The binder covered a surface of β-strands and adjoining loops on small ribosomal subunit protein uS17c from Mucoromycota, where exposed hydrophobic side chains lie among lysines, an arginine and a histidine.

Target sequence, possibly one domain of the protein: MRQNFIGMVVSNAMQKTIKVKVTSQKLHPVVLKNIKTHKNYLAHDEKEVCKLGDVVRIEACRPLSKHKHFAVAEIIRSVKGSATSV

Starting design, a 92-residue minibinder: SHNDHHRLRRLRRIAQIAIIVIDIIEDPGHSDDDLPASIDILEWAIEDLENALNEVTSDSPEARRLRRMIRRGLRDGRRLLRRLRRRLRRLQ

Co-folded model of the target and the binder:
Amino acid sequence: MRQNFIGMVVSNAMQKTIKVKVTSQKLHPVVLKNIKTHKNYLAHDEKEVCKLGDVVRIEACRPLSKHKHFAVAEIIRSVKGSATSV
Amino acid sequence: SHNDHHRLRRLRRIAQIAIIVIDIIEDPGHSDDDLPASIDILEWAIEDLENALNEVTSDSPEARRLRRMIRRGLRDGRRLLRRLRRRLRRLQ
């Protein structure tokens, strides 16, 4: 079963590559309470269709580069107001 | 019943995604470079939570837990939306 995440596109400036912000929880080592943390993942967008602010599901894939081990599996919600979206 | 369980699982998934979105936008490090887009997506997340809440009609322990999760998400999302709308008005 492939690891996957839900996140938001925070950059689409790279060729066929988006940066996706994902939320996680971890236990704070001092106060022993769960805290929210955020991590960015690079994901492959072959068709270059993801827009800034889109909500996507990314899925683990074969490494496409040193730092790119995920691909866009699904666009859950696209930002409205794009008059030129394809 | 099995039908209620399947419905609650679907609604839970919808609510979880909306709450993830709220958490991402709420992060202090989240960029304001595309504030209208953040507001648009946040409005969608709140709408999904509202619709999901209206669809939780049973009174099982699972349903009650889901309603509590959704209501918490709505409180957080609505508070965030008011903050972002206020910020947008300052930029205009």

All structures and effects on binding described here were computed rather than measured.

In the starting model, Ile17, Ile20, Val21, Ile24 and Ile25 of binder helix 1 covered target Ile6, Gly7, Met8, Val55 and Ile76. Ile41 and Trp44 of binder helix 2 also met target Val55. Binder Asp23, Asp27 and Asp40 formed salt bridges with target Lys36, Lys21 and Lys80, respectively.

## Ile24→Glu, Asp27→Tyr and Asp34→Leu

When Ile24→Glu, Asp27→Tyr and Asp34→Leu were put into the binder, predicted affinity fell sharply. Ile24 had rested on target Gly7, Met8 and Lys21, Asp27 had engaged target Lys21 and His38, and Asp34 had touched target Leu52. The variant could not be placed reliably. A buried charge or the missing salt bridge may have contributed, but the effects were inseparable.

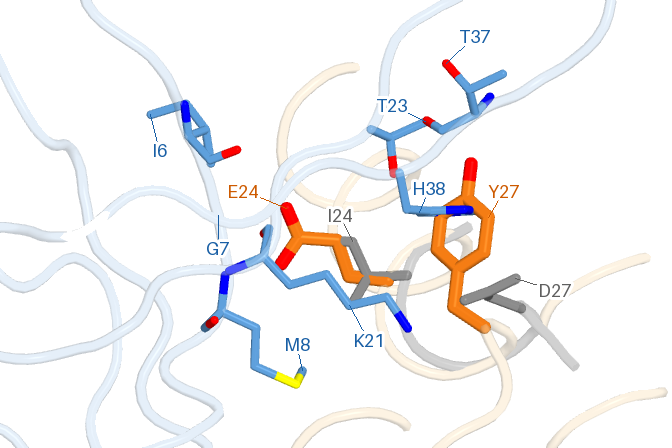
Ile24→Glu and Asp27→Tyr laid onto the earlier pose near target Met8, Lys21 and His38, with old side chains gray, new ones orange and target residues blue. These views use one predicted model apiece and draw its polar contacts as dashes; only those that persist from model to model count as bonds in the text.

## Ile24→Leu, Glu26→Gln and Asp27→His

The variant with Ile24→Leu, Glu26→Gln and Asp27→His showed poorer predicted binding. It reshaped the side chain over target Met8 and removed two acids, one grazing target Lys36 and one paired with target Lys21. Reduced charge complementarity was a possible cause, although no dependable pose emerged.

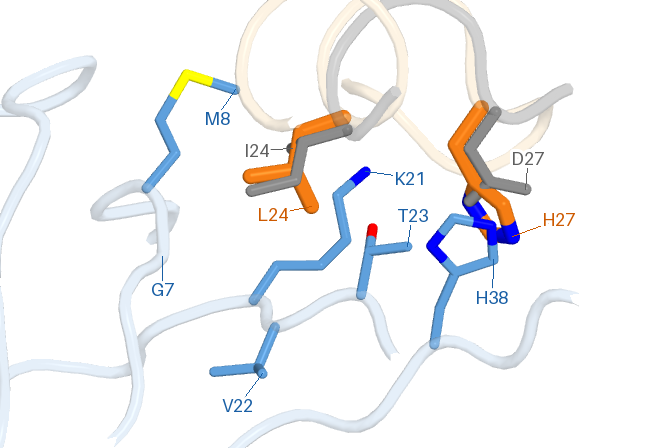
Ile24→Leu and Asp27→His near target Met8, Lys21 and His38.

## Glu26→Asp, Asp27→Lys and Asp34→Ala

With Glu26→Asp, Asp27→Lys and Asp34→Ala, the modelled interface bound far worse, and its geometry was uncertain. The side chains near target Lys36 and Leu52 were shortened, while the loop's partner for target Lys21 became positive. Repulsion between the lysines was plausible but not tested alone.

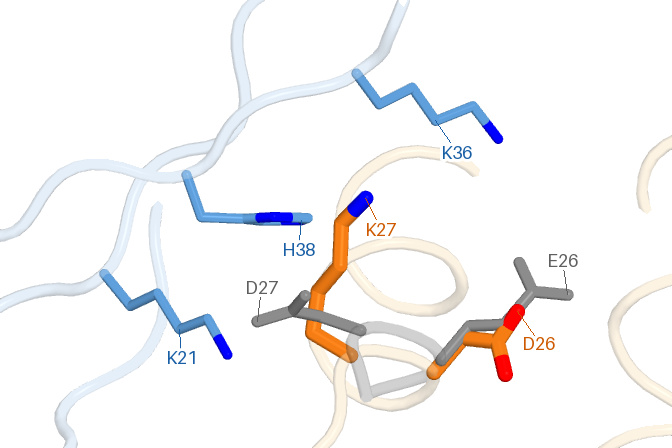
Asp27→Lys and Glu26→Asp laid onto the earlier pose near target Lys21, Lys36 and His38.

## Val21→Phe

As far as predicted binding went, Val21→Phe was strongly detrimental. The valine had sat against target Val55, and the variant had no convincing placement. An aromatic ring was probably too bulky for the space between helix and strand.

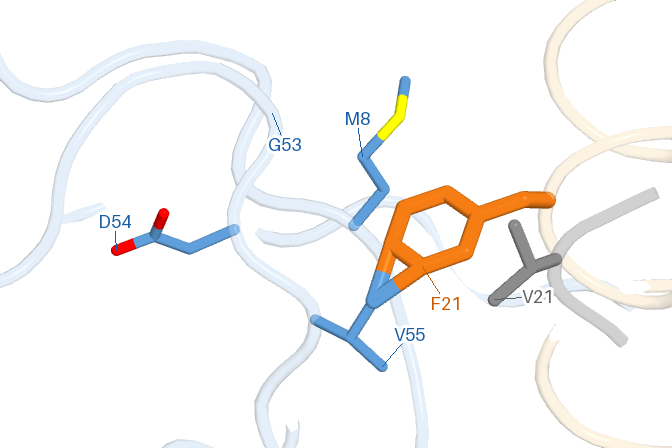
Val21→Phe near target Met8, Gly53 and Val55.

## Ile41→Glu

Set against the running best, Ile41→Glu was predicted to underperform by a wide margin. The isoleucine had contacted target Val55 and Val79. No reliable pose was obtained, but these nonpolar neighbours would be unlikely to compensate a carboxylate for losing its surrounding water.

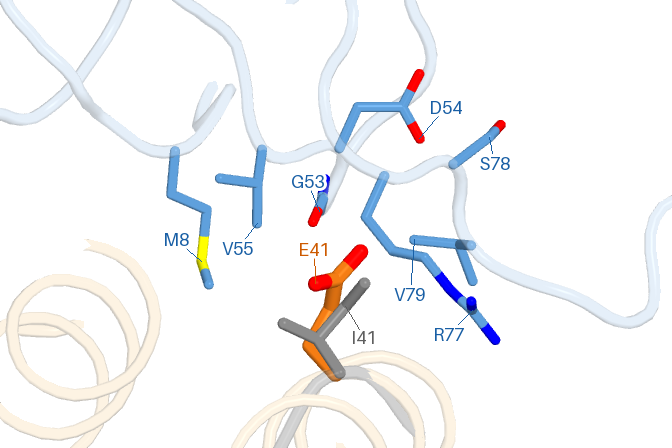
Ile41→Glu laid onto the earlier pose near target Gly53, Val55 and Val79.

## Ile24→Val

When Ile24→Val was introduced, predicted affinity held. Valine kept target Met8 and Lys21 but no longer reached Gly7. The pose shifted: among other exchanges, binder Val21 moved from target Val55 to Met8, binder Ile17 gained target Val55 and Arg77, and binder Ile25 left target Met8. Gains and losses apparently balanced, and the replacement was not kept.

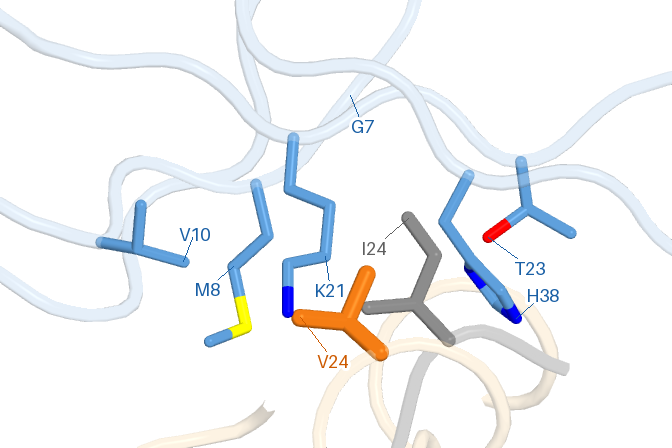
Ile24→Val near target Gly7, Met8 and Lys21.

## Gly29→Glu

The Gly29→Glu variant showed essentially unchanged predicted binding. Both residues only brushed target Lys21 from the binder loop, so the added charge was probably too peripheral to matter.

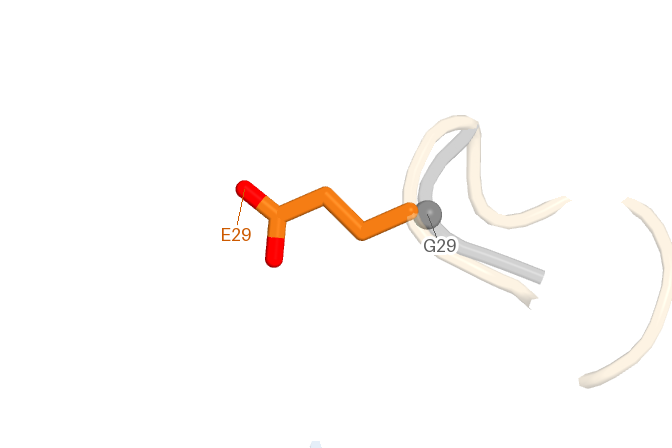
Gly29→Glu, with no target residue near enough to be drawn.

## Ile24→Gln

For the Ile24→Gln variant, the modelled interface bound far worse. No trustworthy pose remained to compare with isoleucine's packing on target Gly7, Met8 and Lys21. Since glutamine is uncharged, the result suggested that even a neutral polar group suited this patch poorly.

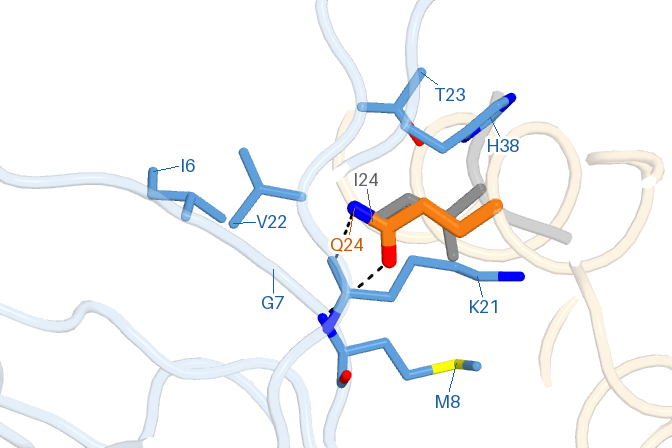
Ile24→Gln near target Gly7, Met8 and Lys21.

## Asp23→Ser

In terms of predicted binding, Asp23→Ser was neutral. Serine traded the salt bridge with target Lys36 for hydrogen bonds to target Thr23 and His38, while binder Asp40 lost its bridge to target Lys80. The new bonds may have offset these losses. The starting design remained the running best.

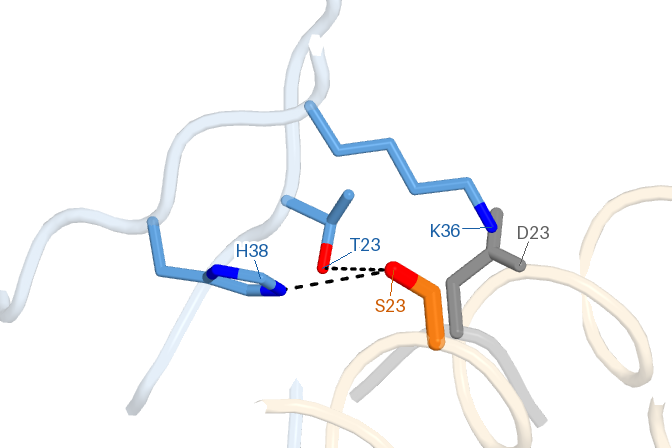
Asp23→Ser near target Thr23, Lys36 and His38.

## Trp44→Asn

Trp44→Asn was predicted to outperform the running best and was carried forward. Tryptophan had lain across target Val55, Ile76 and Arg77, whereas asparagine made a backbone hydrogen bond with that arginine. The binder shifted, bringing its Ile17 onto target Val55 and Arg77 and moving its Val21 from target Val55 to Met8. Binder Ile20 left target Ile6, and binder Asp40 lost its hydrogen bond to target Lys80. Removing the large ring may have let the helices settle more favorably.

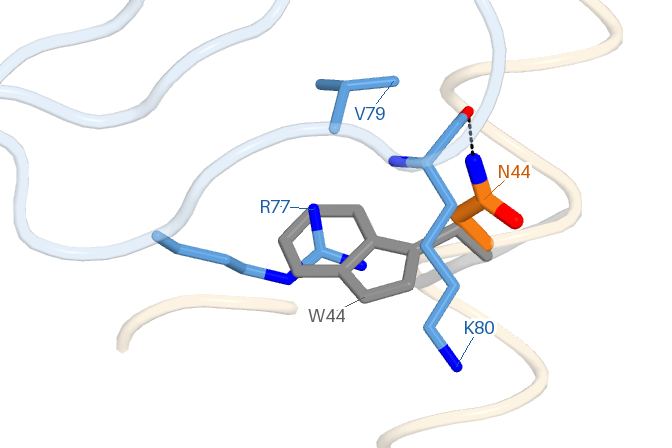
Trp44→Asn near target Arg77, Val79 and Lys80, with the old binder laid onto the new pose.

## Ile17→Ala

When Ile17→Ala was put into the new running best, predicted affinity held. Alanine still reached target Val55 and Arg77 but not Ile76, and binder Asp27 stopped packing against target Lys21. Neither lost contact appeared essential. Ile17 was retained.

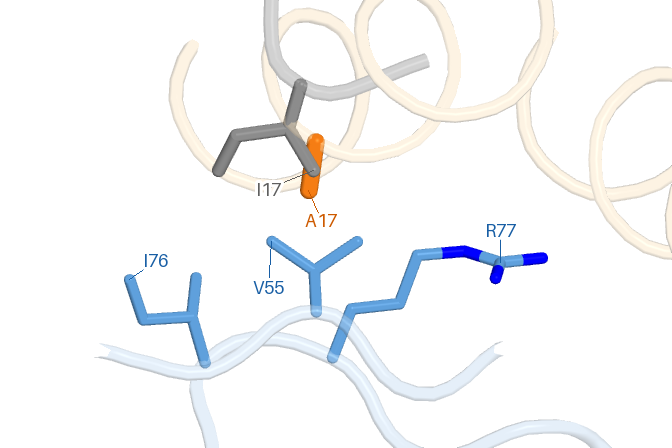
Ile17→Ala near target Val55, Ile76 and Arg77.

## Ile24→Val with Asn44 in place

The Ile24→Val variant of the Asn44 design showed better predicted binding and became the running best. Both side chains contacted target Met8 and Lys21, and binder Asp27 lost its packing on that lysine, so the contacts did not explain the gain. The same replacement had been neutral alongside Trp44, suggesting that its value depended on how the helices were seated.

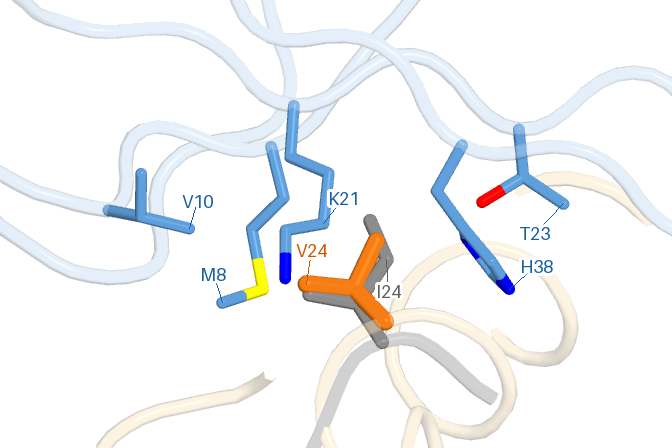
Ile24→Val near target Met8, Val10 and Lys21.

## Ile17→Val

For the Ile17→Val variant, the modelled interface bound about as well as before. Valine preserved the contacts with target Val55, Ile76 and Arg77. As with alanine, a smaller nonpolar residue was tolerated but not adopted.

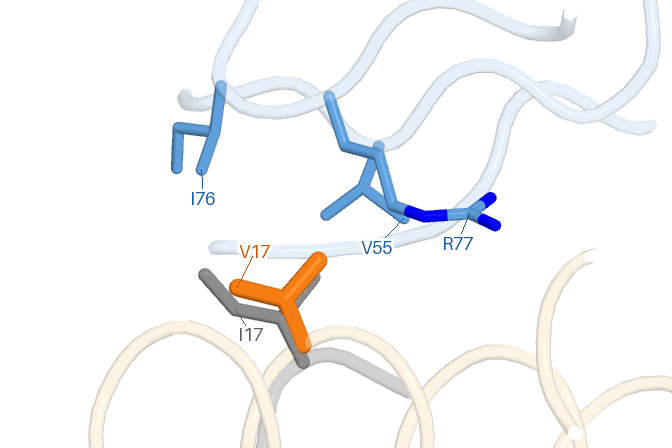
Ile17→Val near target Val55, Ile76 and Arg77.

## Val21→Pro

For predicted binding, Val21→Pro was beneficial, and it was kept. Valine had contacted target Met8; proline also reached target Val55, and binder Ile20 gained target Gly7 and Val55. Proline usually strains a helix, but here its compact ring may have allowed a closer fit, consistent with the poor result for phenylalanine.

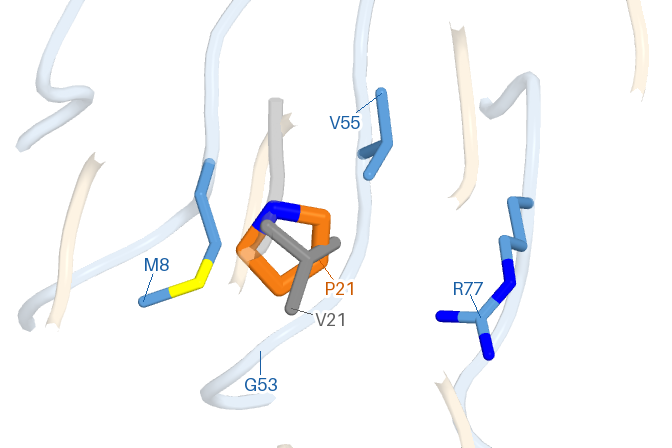
Val21→Pro near target Met8, Gly53 and Val55.

## Asn44→Trp

The reversal Asn44→Trp was predicted to underperform the running best. Tryptophan kept the backbone hydrogen bond with target Arg77 and exchanged contact with target Lys80 for packing along Arg77, Ser78 and Val79. Binder Asp23 also gained target Thr23. The added contacts did not account for the decline, but asparagine was preferred in both comparisons.

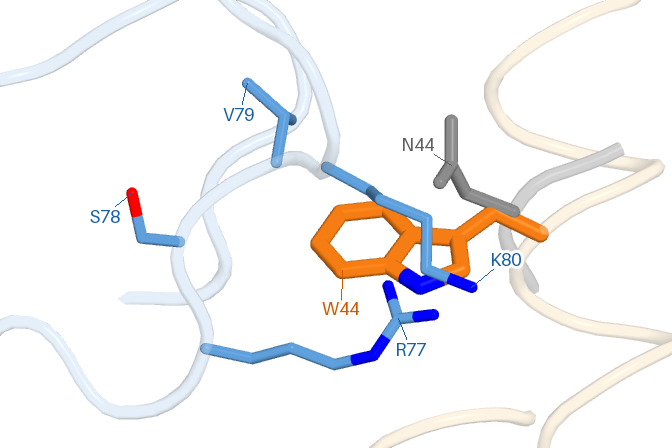
Asn44→Trp near target Arg77, Ser78, Val79 and Lys80.

## Asp23→Tyr, Val24→Ala and Ala45→Asp

When Asp23→Tyr, Val24→Ala and Ala45→Asp were introduced together, predicted affinity fell. Tyr23 touched target Lys36 without the former salt bridge, and Ala24 still met target Met8 and Lys21. Asp45 paired with target Arg77, which lost its hydrogen bond with binder Asn44. The lost polar interactions or the smaller residue at 24 may have outweighed the new bridge and added packing by binder Ile25 and Asp27.

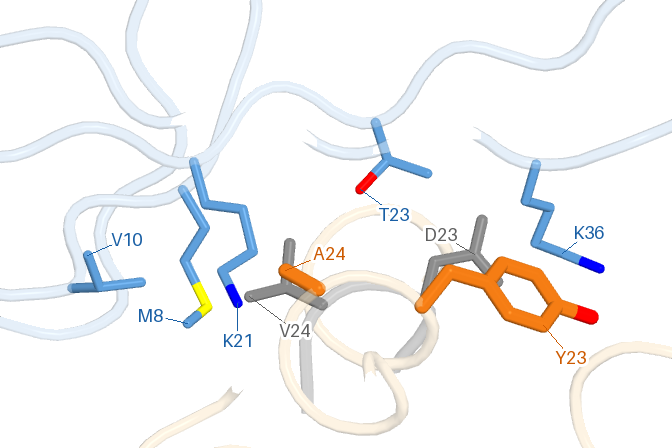
Val24→Ala and Asp23→Tyr near target Met8, Lys21 and Lys36.

## Ile41→Lys

The Ile41→Lys variant showed much poorer predicted binding. Isoleucine by now rested on target Leu52 and Gly53, and lysine kept only the glycine contact. Both charges had fared badly at this position, pointing to a need for hydrophobic packing.

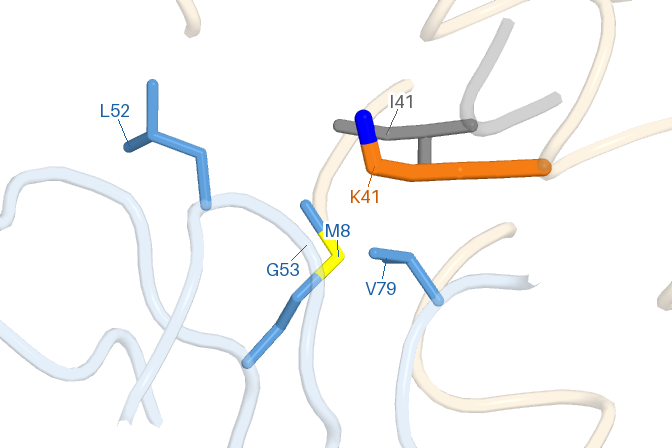
Ile41→Lys near target Leu52, Gly53 and Val79.

## Ile25→Leu, Asp27→Ser and Ser38→Asn

With Ile25→Leu, Asp27→Ser and Ser38→Asn, the modelled interface bound better, and all three were carried forward. Leu25 settled on target Met8, which isoleucine had only skimmed. Ser27 replaced the salt bridge to target Lys21 with a hydrogen bond and stayed against target His38. Binder Pro28 gained a backbone hydrogen bond to the same lysine, and binder Asp23 reached target Thr23. Asn38 made marginal contact with target Leu52, where serine had no stable partner. No single replacement could be credited.

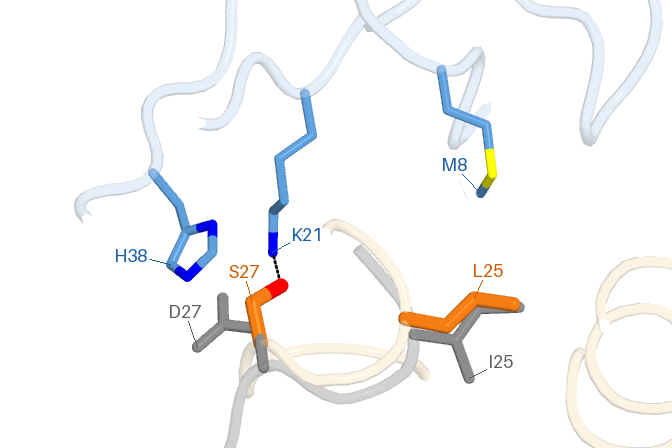
Asp27→Ser and Ile25→Leu near target Met8, Lys21 and His38.

## Asp48→Glu

Asp48→Glu was predicted to match the running best and was not kept. The longer acid on helix 2 retained the salt bridge with target Arg77 and added packing against it, but binder Asn44 lost its hydrogen bond there. The changes may have cancelled out.

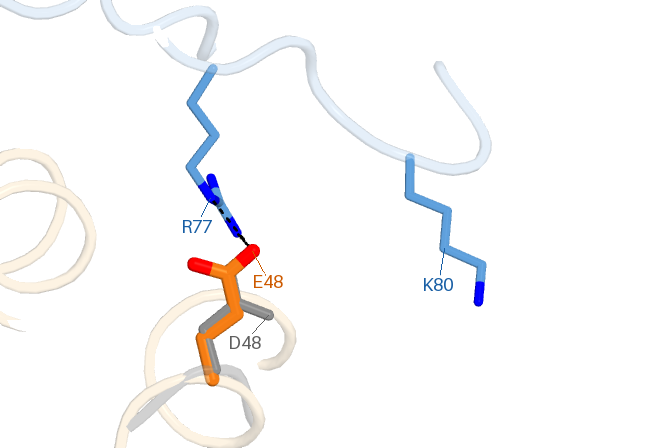
Asp48→Glu near target Arg77 and Lys80.

## The final design and the target's preferences

The best design overall carried Val21→Pro, Ile24→Val, Ile25→Leu, Asp27→Ser, Ser38→Asn and Trp44→Asn. It was predicted to bind far better than the start, with a confidently modelled interface.

Final sequence: SHNDHHRLRRLRRIAQIAIIPIDVLESPGHSDDDLPANIDILENAIEDLENALNEVTSDSPEARRLRRMIRRGLRDGRRLLRRLRRRLRRLQ

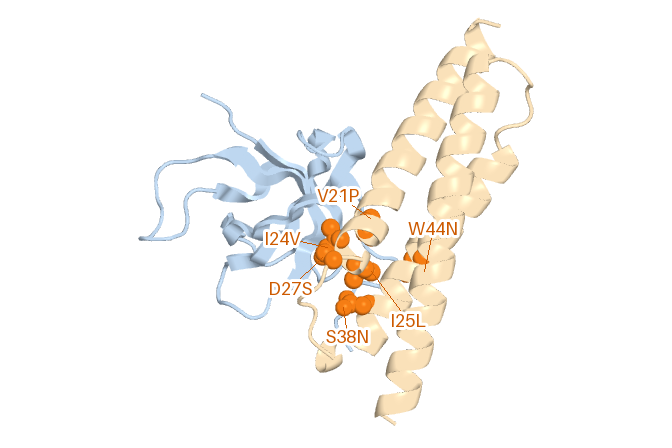
The final complex, with the target pale blue, the binder pale orange and side chains differing from the start as orange spheres.

The predictions favored a compact nonpolar face over target Met8 and Val55, supplied by binder positions 17, 20, 21, 24 and 25. Proline did best at 21, as did valine at 24 once Asn44 was present, while 17 accepted isoleucine, valine or alanine. On binder helix 2, position 41 favored hydrophobic isoleucine against target Leu52 and Gly53, and 44 favored the smaller, polar asparagine.

Around this core, the favored design gave the target's basic residues polar partners: binder Asp23 and Glu26 for target Lys36, binder Ser27 and the Pro28 backbone for target Lys21, and binder Asn44 and Asp48 for target Arg77. Hydrogen bonds appeared able to stand in for salt bridges at binder positions 23 and 27. The predictions argued against large aromatics at 21 or 44, polar glutamine at 24, and either charge at 41.